Design review of a minibinder against Spiroplasma thioredoxin

The target was thioredoxin from Spiroplasma: MSNILKVSKNDELDKAIQENKYVVLDFYADWCGPCKALAPVIQDVSKELDDVTFIKIDVDHAEELKNLFKISSIPTLVYFKNGQEVNKTFGFIPKPTLLNNVNNLKSDNK

The starting minibinder was: SEEEDERVVHSYSFQVKNYPIDKRTLRRIRREVRRLRRSGEDPEELEVAELTARIYKEHLDDMKEKLPRKKKEAERRLRRLRRALRRRQ

Co-folded model of the target and the binder:
């Protein structure tokens, strides 16, 4: 039922990004207060949007992915459409902002 | 362990870098809570917003209280990591 996956390896992530039209990566760590605050926001949005796949990536257990995406702050959200990165945001964002960002993924603009 | 030391240093560096941003962010979250209370349109969204505000406030209070000690601990662990690296070279 959950639109939320947890991924730690590059092959696993690449497969998920290629197989799903709209993907949002959430780079987090258990010690990160703002990440903890973002978790219920993501959960709430995932219930409303069944066509968006959220992928949680624990930077403490996914060093390859942390390095690949050059993650220097958390939480970091990375937005994919049709296998392509189209947006990135840093730090906590509230639900209206997350919904707006995700809805922008679905627009026809270039 | 060296891995634990790296995690502690990383955690500290992240928290210090983001603390001023986090203070501004809590103000934004509280503004959203007030908007949702006033509108009354979505009690479930209000509940989530109130939860996130509480989590964020706890985080900021924890950082404010513990930051000097966390700084000292991170510096000690960083020195250990640097010594270990030099010994292997």
């Amino acid at each position: 039922m959950s639109n939320i996956l947890k991924v730690s390896k590059n092959d696993e992530l690449d497969k998920a990004i290629q197989e799903n039209k709209y993907v949002v990566l959430d780079f987090y760590a258990d010690w990160c207060g703002p990440c903890k605050a973002l978790a219920p926001v993501i959960q709430d949005v995932s219930k409303e949007l069944d066509d968006v796949t959220f992928i949680k990536i624990d930077v403490d257990h996914a060093e390859e992915l942390k390095n690949l995406f050059k993650i220097s702050s958390i939480p970091t959200l990375v937005y994919f459409k049709n296998g392509q990165e189209v947006n990135k945001t840093f730090g906590f964002i509230p639900k209206p902002t997350l919904l707006n960002n995700v809805n922008n993924l679905k627009s026809d603009n270039k | 362990s060296e891995e634990e030391d790296e995690r502690v240093v990383h955690s500290y560096s992240f928290q210090v870098k983001n603390y001023p941003i986090d203070k501004r962010t809590l103000r934004r979250i509280r503004r959203e809570v007030r908007r949702l209370r006033r509108s009354g349109e979505d009690p479930e969204e209000l509940e989530v917003a109130e939860l996130t505000a509480r989590i964020y406030k706890e985080h900021l209070d924890d950082m404010k209280e513990k930051l000097p000690r966390k700084k000292k601990e991170a510096e000690r662990r960083l020195r250990r990591l640097r010594r270990a690296l030099r010994r292997r070279q």

All structures and binding outcomes described here were computed, not measured.

The first variant carried Arg7Lys in binder helix 1, where arginine lay against target Asp60. The mutation made for an essentially unchanged binder in the prediction, so the starting design remained the parent sequence. The variant could not be placed reliably, though keeping a positive charge near Asp60 may have made lysine tolerable.

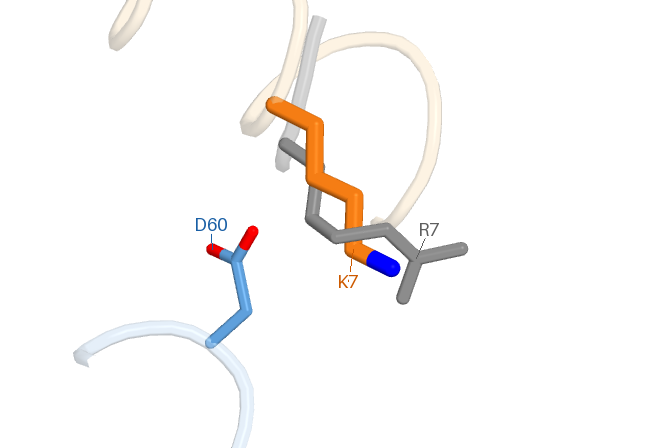
Arg7Lys beside target Asp60, with the old side chain gray, the new one orange and target residues blue. These views use one predicted model apiece and draw its polar contacts as dashes; the discussion ignores those that don't recur across predictions.

Glu45Ile, in helix 2, replaced a glutamate that touched target Lys95. Predicted binding deteriorated. No dependable pose emerged, but losing an acid beside a lysine was a plausible cost.

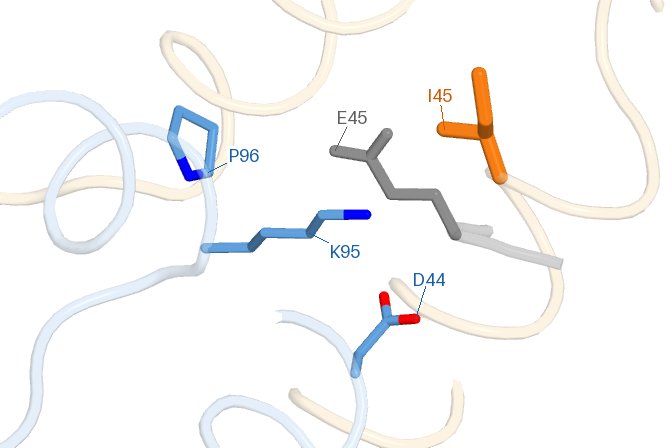
Glu45Ile overlaid on the parent pose, with target Asp44, Lys95 and Pro96.

Arg7Asn returned to the arginine beside target Asp60. This variant was predicted to underperform the parent sequence. Its placement was uncertain, but the contrast with lysine suggested that position 7 benefited from length, positive charge or both.

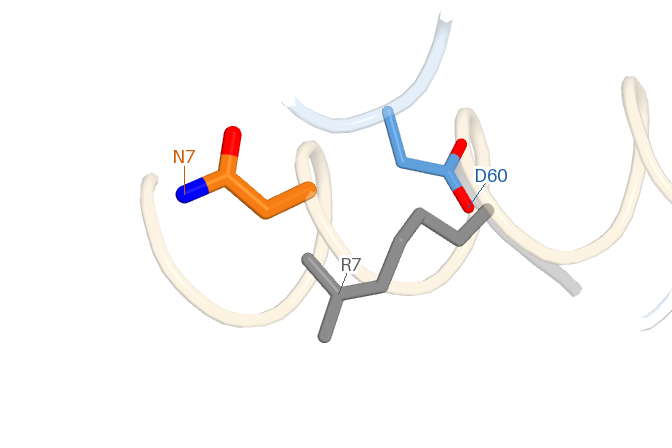
Arg7Asn with target Asp60.

Thr52Ile altered a helix 2 threonine resting against target Ala37 and Phe92. Modelled affinity decreased. The new contacts could not be established; isoleucine may have been too bulky, even among nonpolar neighbors.

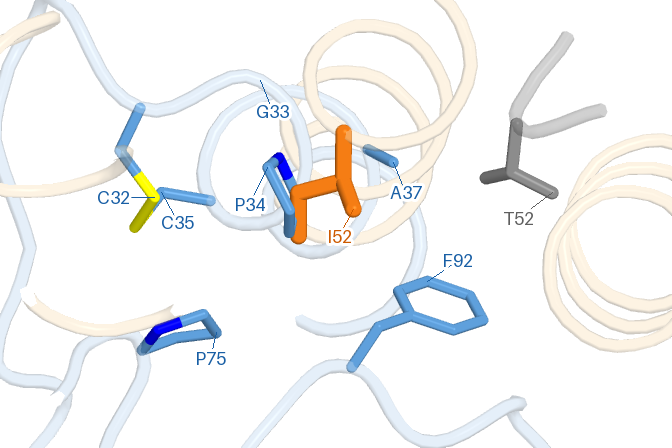
Thr52Ile overlaid on the parent pose, with target Pro34, Ala37 and Phe92.

Asn18Gln lengthened a helix 1 amide that only grazed target Ser73. It made for a better predicted binder and became part of the parent sequence. Gln18 held no consistent target contact at this stage, so the contacts did not explain the gain.

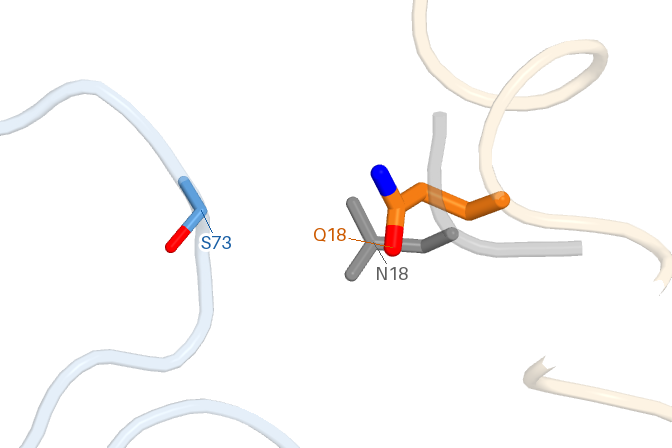
Asn18Gln with target Ser73.

Glu44Asp shortened a helix 2 acid that sat near the like charge of target Asp44. Computed binding deteriorated sharply. With no trustworthy pose, the cause was unclear, although aspartate generally supports a helix less well than glutamate.

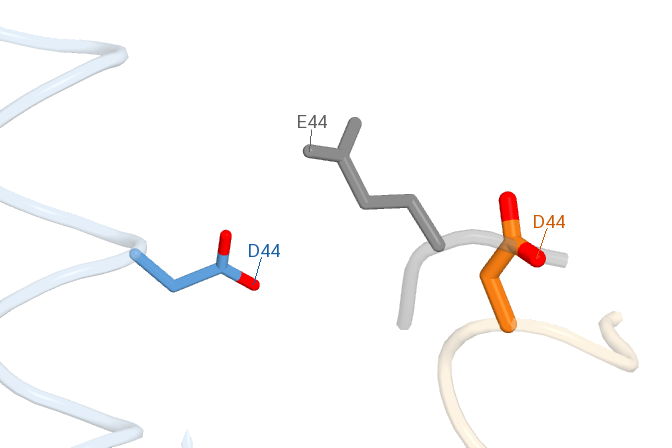
Binder Glu44Asp with target Asp44.

Glu45Ile was tried again, now alongside Gln18, removing the glutamate next to target Lys95. In the model it fell far short of the parent sequence. Its pose was again unresolved, and the lost charge remained a likely cause.

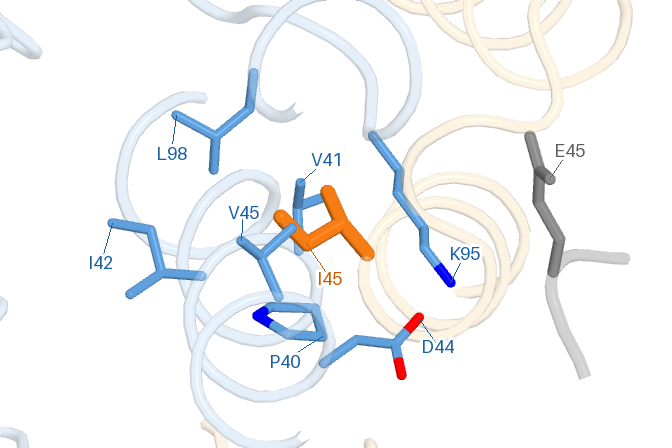
Glu45Ile overlaid on the parent pose, with target residues including Pro40, Asp44 and Lys95.

His59Asn replaced a helix 2 ring lying against target Gly33 and Pro34. Predicted affinity decreased greatly. The complex was too uncertain to interpret, but asparagine may have been too small to cover that surface.

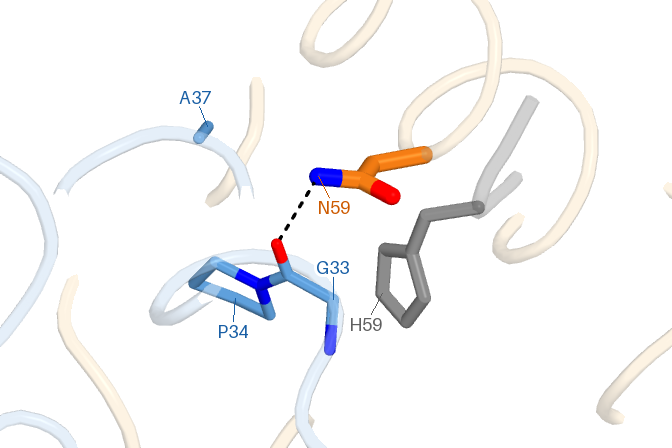
His59Asn with target Gly33, Pro34 and Ala37.

Glu45Asp shortened the side chain touching target Lys95 while keeping its charge. The result was a worse predicted binder. Asp45 formed a salt bridge with Lys95 but also lay near target Asp44 and Glu48, whose repulsion may have outweighed it.

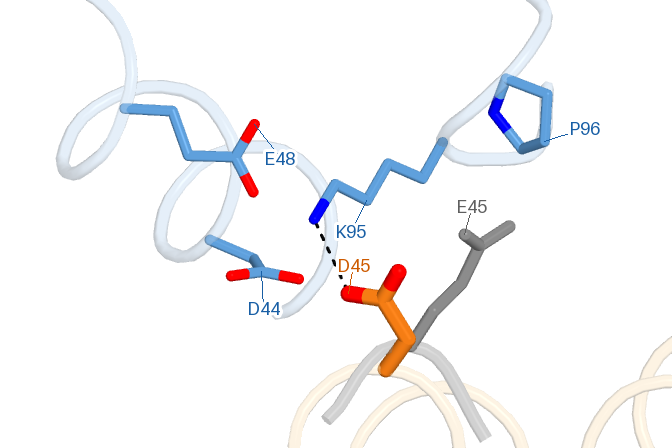
Glu45Asp with target Asp44, Glu48, Lys95 and Pro96.

Phe14Tyr added a hydroxyl to the helix 1 ring nestled against target Trp31, Ser73 and Ile74. Modelled binding deteriorated. Tyrosine kept those contacts and added a hydrogen bond to the Ile74 backbone, which perhaps failed to repay the cost of taking the hydroxyl out of water.

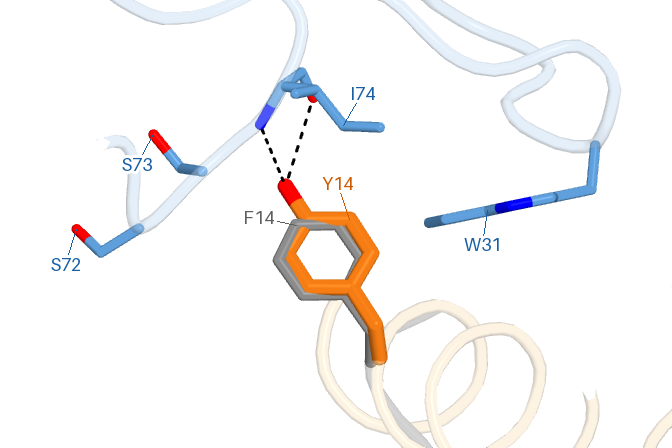
Phe14Tyr with target Trp31, Ser72, Ser73 and Ile74.

Ile55Leu reshaped a helix 2 side chain that met target Lys36 and Ala37. The variant was predicted to trail the parent sequence. Leucine kept Ala37 but lost Lys36, suggesting that shape mattered as well as hydrophobicity.

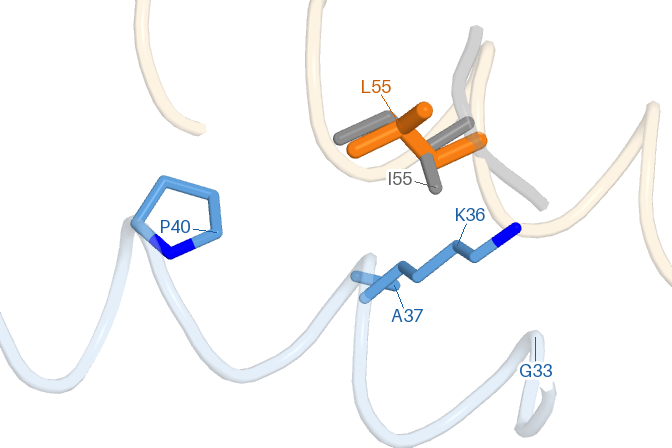
Ile55Leu with target Gly33, Lys36, Ala37 and Pro40.

Ser11Arg put a long, charged side chain in helix 1, where serine touched target Trp31. Computed affinity decreased. Arginine kept that contact and formed a salt bridge with target Asp60, while binder Asp22 reached target Pro34. However, binder Phe14, Gln15 and Thr25 lost their respective contacts with target Ser73, Trp31 and Phe92, which probably cost more than the charge pair returned.

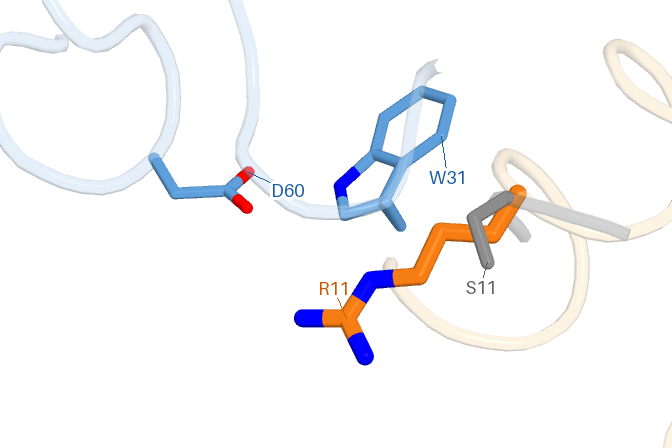
Ser11Arg with target Trp31 and Asp60.

Glu45Phe substituted an aromatic ring for the acid beside target Lys95. It made for a much worse binder in the prediction. No reliable pose was found, but the substitutions here together implied a need for both glutamate's charge and its length.

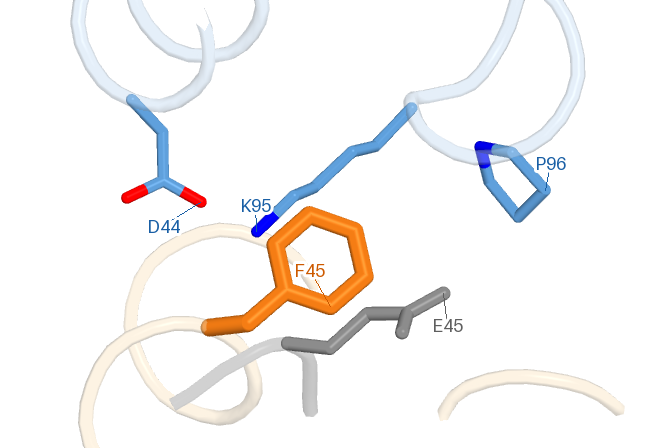
Glu45Phe with target Asp44, Lys95 and Pro96.

Ile55Tyr enlarged the residue lying against target Lys36 and Ala37. Predicted binding deteriorated severely. The binder's position was uncertain; like leucine, tyrosine may have been the wrong shape, with extra bulk adding to the penalty.

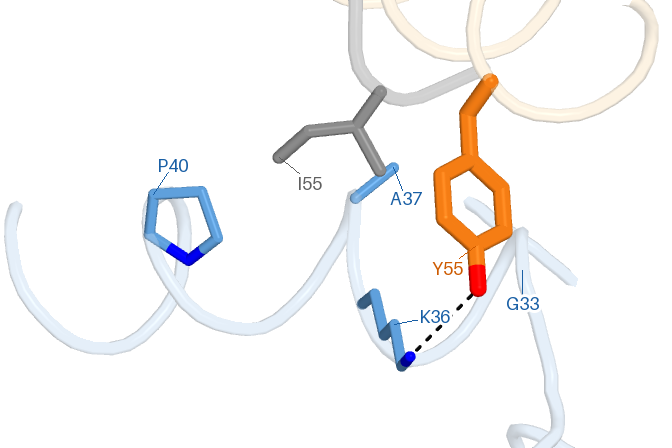
Ile55Tyr with target Gly33, Lys36, Ala37 and Pro40.

Glu44Leu removed the binder's negative charge near target Asp44. The variant underperformed the parent sequence by a wide computed margin. It gave no dependable pose, and since keeping and removing the charge had both fared badly, simple repulsion could not explain this position.

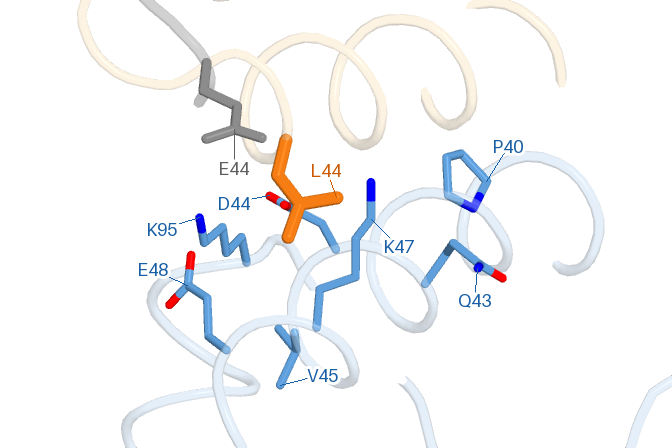
Glu44Leu overlaid on the parent pose, with target residues including Asp44, Lys47 and Glu48.

Leu51Ala trimmed a helix 2 leucine that leaned on target Pro40. Predicted affinity increased greatly, and the mutation joined Asn18Gln in the parent sequence. Ala51 had no persistent target contact, and the binder shifted. Its Arg7 reached target His61, Ser11 hydrogen-bonded to target Asp60, and Phe14 met target Val59. Meanwhile Ser11 left target Trp31, and binder Thr25 and Ile29 left target Phe92. The leucine may have been holding the binder away from a better fit.

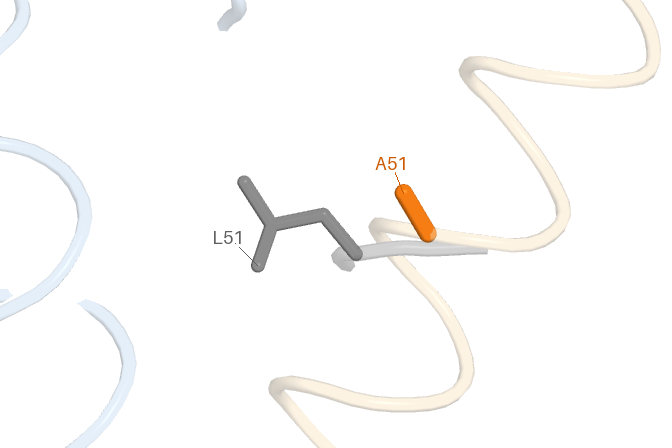
Leu51Ala, with the previous binder overlaid on the new pose and no target residue near enough to draw.

His59Tyr replaced a histidine that now touched target Cys32, Gly33 and Pro34 and hydrogen-bonded to the Gly33 backbone. Modelled binding deteriorated sharply. Tyrosine kept those neighbors and reached target Trp31 but lost the hydrogen bond, while binder Phe14 lost target Ile71 and binder Met63 lost Trp31. Together with His59Asn, this suggested that histidine's size and bonding geometry both suited the site.

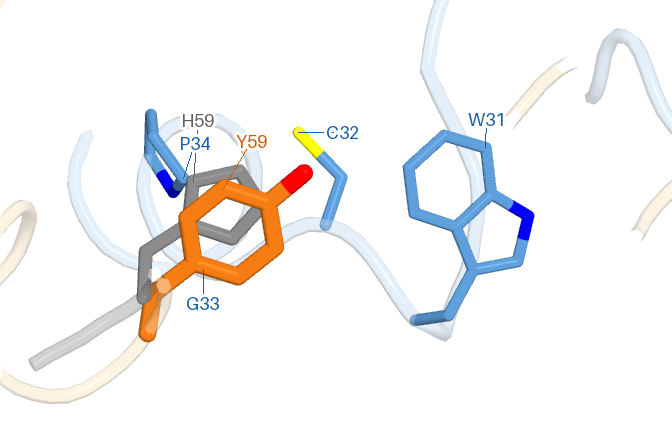
His59Tyr with target Trp31, Cys32, Gly33 and Pro34.

Ile21Asn introduced a polar residue in helix 1, where isoleucine contacted target Ser73. It was predicted to perform like the parent sequence and was not carried forward. Asparagine only brushed Ser73, so that contact probably contributed little.

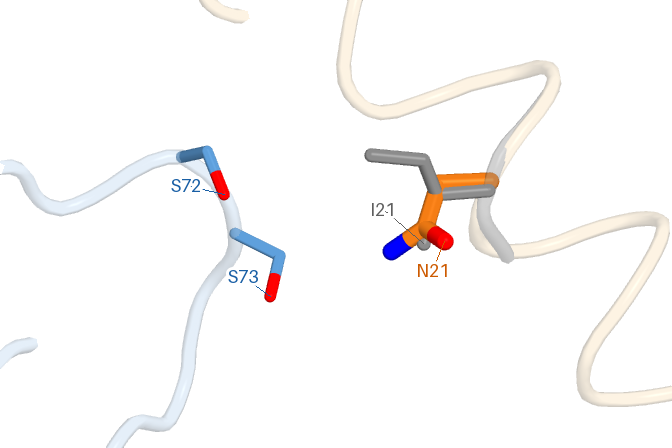
Ile21Asn with target Ser72 and Ser73.

The best design combined Asn18Gln and Leu51Ala, had a confidently modelled interface, and was predicted to bind far better than the start: SEEEDERVVHSYSFQVKQYPIDKRTLRRIRREVRRLRRSGEDPEELEVAEATARIYKEHLDDMKEKLPRKKKEAERRLRRLRRALRRRQ

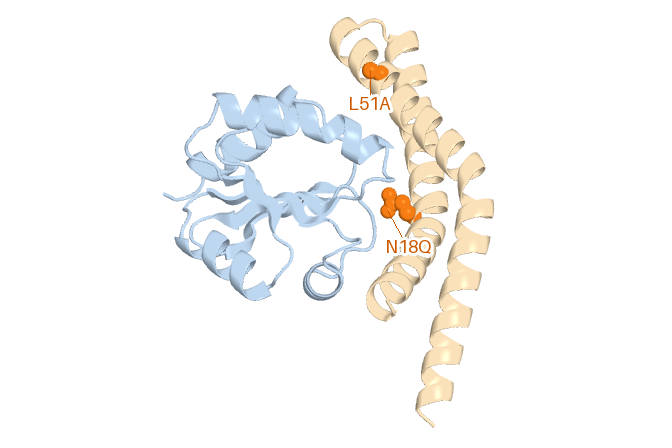
The final complex, with the target pale blue, the binder pale orange, and the Asn18Gln and Leu51Ala side chains as orange spheres.

The predictions favored a binder that covered target Trp31 through Pro34, the loop from Ile71 to Ile74, and Phe92. On binder helix 1, phenylalanine at 14 spanned target Trp31, Val59 and that loop. Glutamine at 18, in the final pose, touched Trp31 and Ser73 and hydrogen-bonded to the Ile74 backbone. A long, positive residue at 7 and a small serine at 11 suited the region around target Asp60, while position 21 tolerated a polar replacement.

On helix 2, the predictions favored threonine at 52 against target Phe92, isoleucine at 55 against target Pro34, Ala37 and Phe92, and histidine at 59 bonded to the target Gly33 backbone. Binder Tyr56 hydrogen-bonded to the Phe92 backbone but was never varied. Alanine was preferred to leucine at 51, and glutamate was preferred at 44 and 45, although both acids were tested only before the pose shifted and neither was among the final contacts.

The predictions argued against tyrosine at binder positions 14, 55 and 59, larger side chains at 11 and 52, asparagine at 7 and 59, and hydrophobic residues or shorter acids at 44 and 45. They also cautioned against judging a mutation by one added salt bridge or hydrogen bond, since Glu45Asp, Phe14Tyr and Ser11Arg each gained one and still lowered predicted affinity.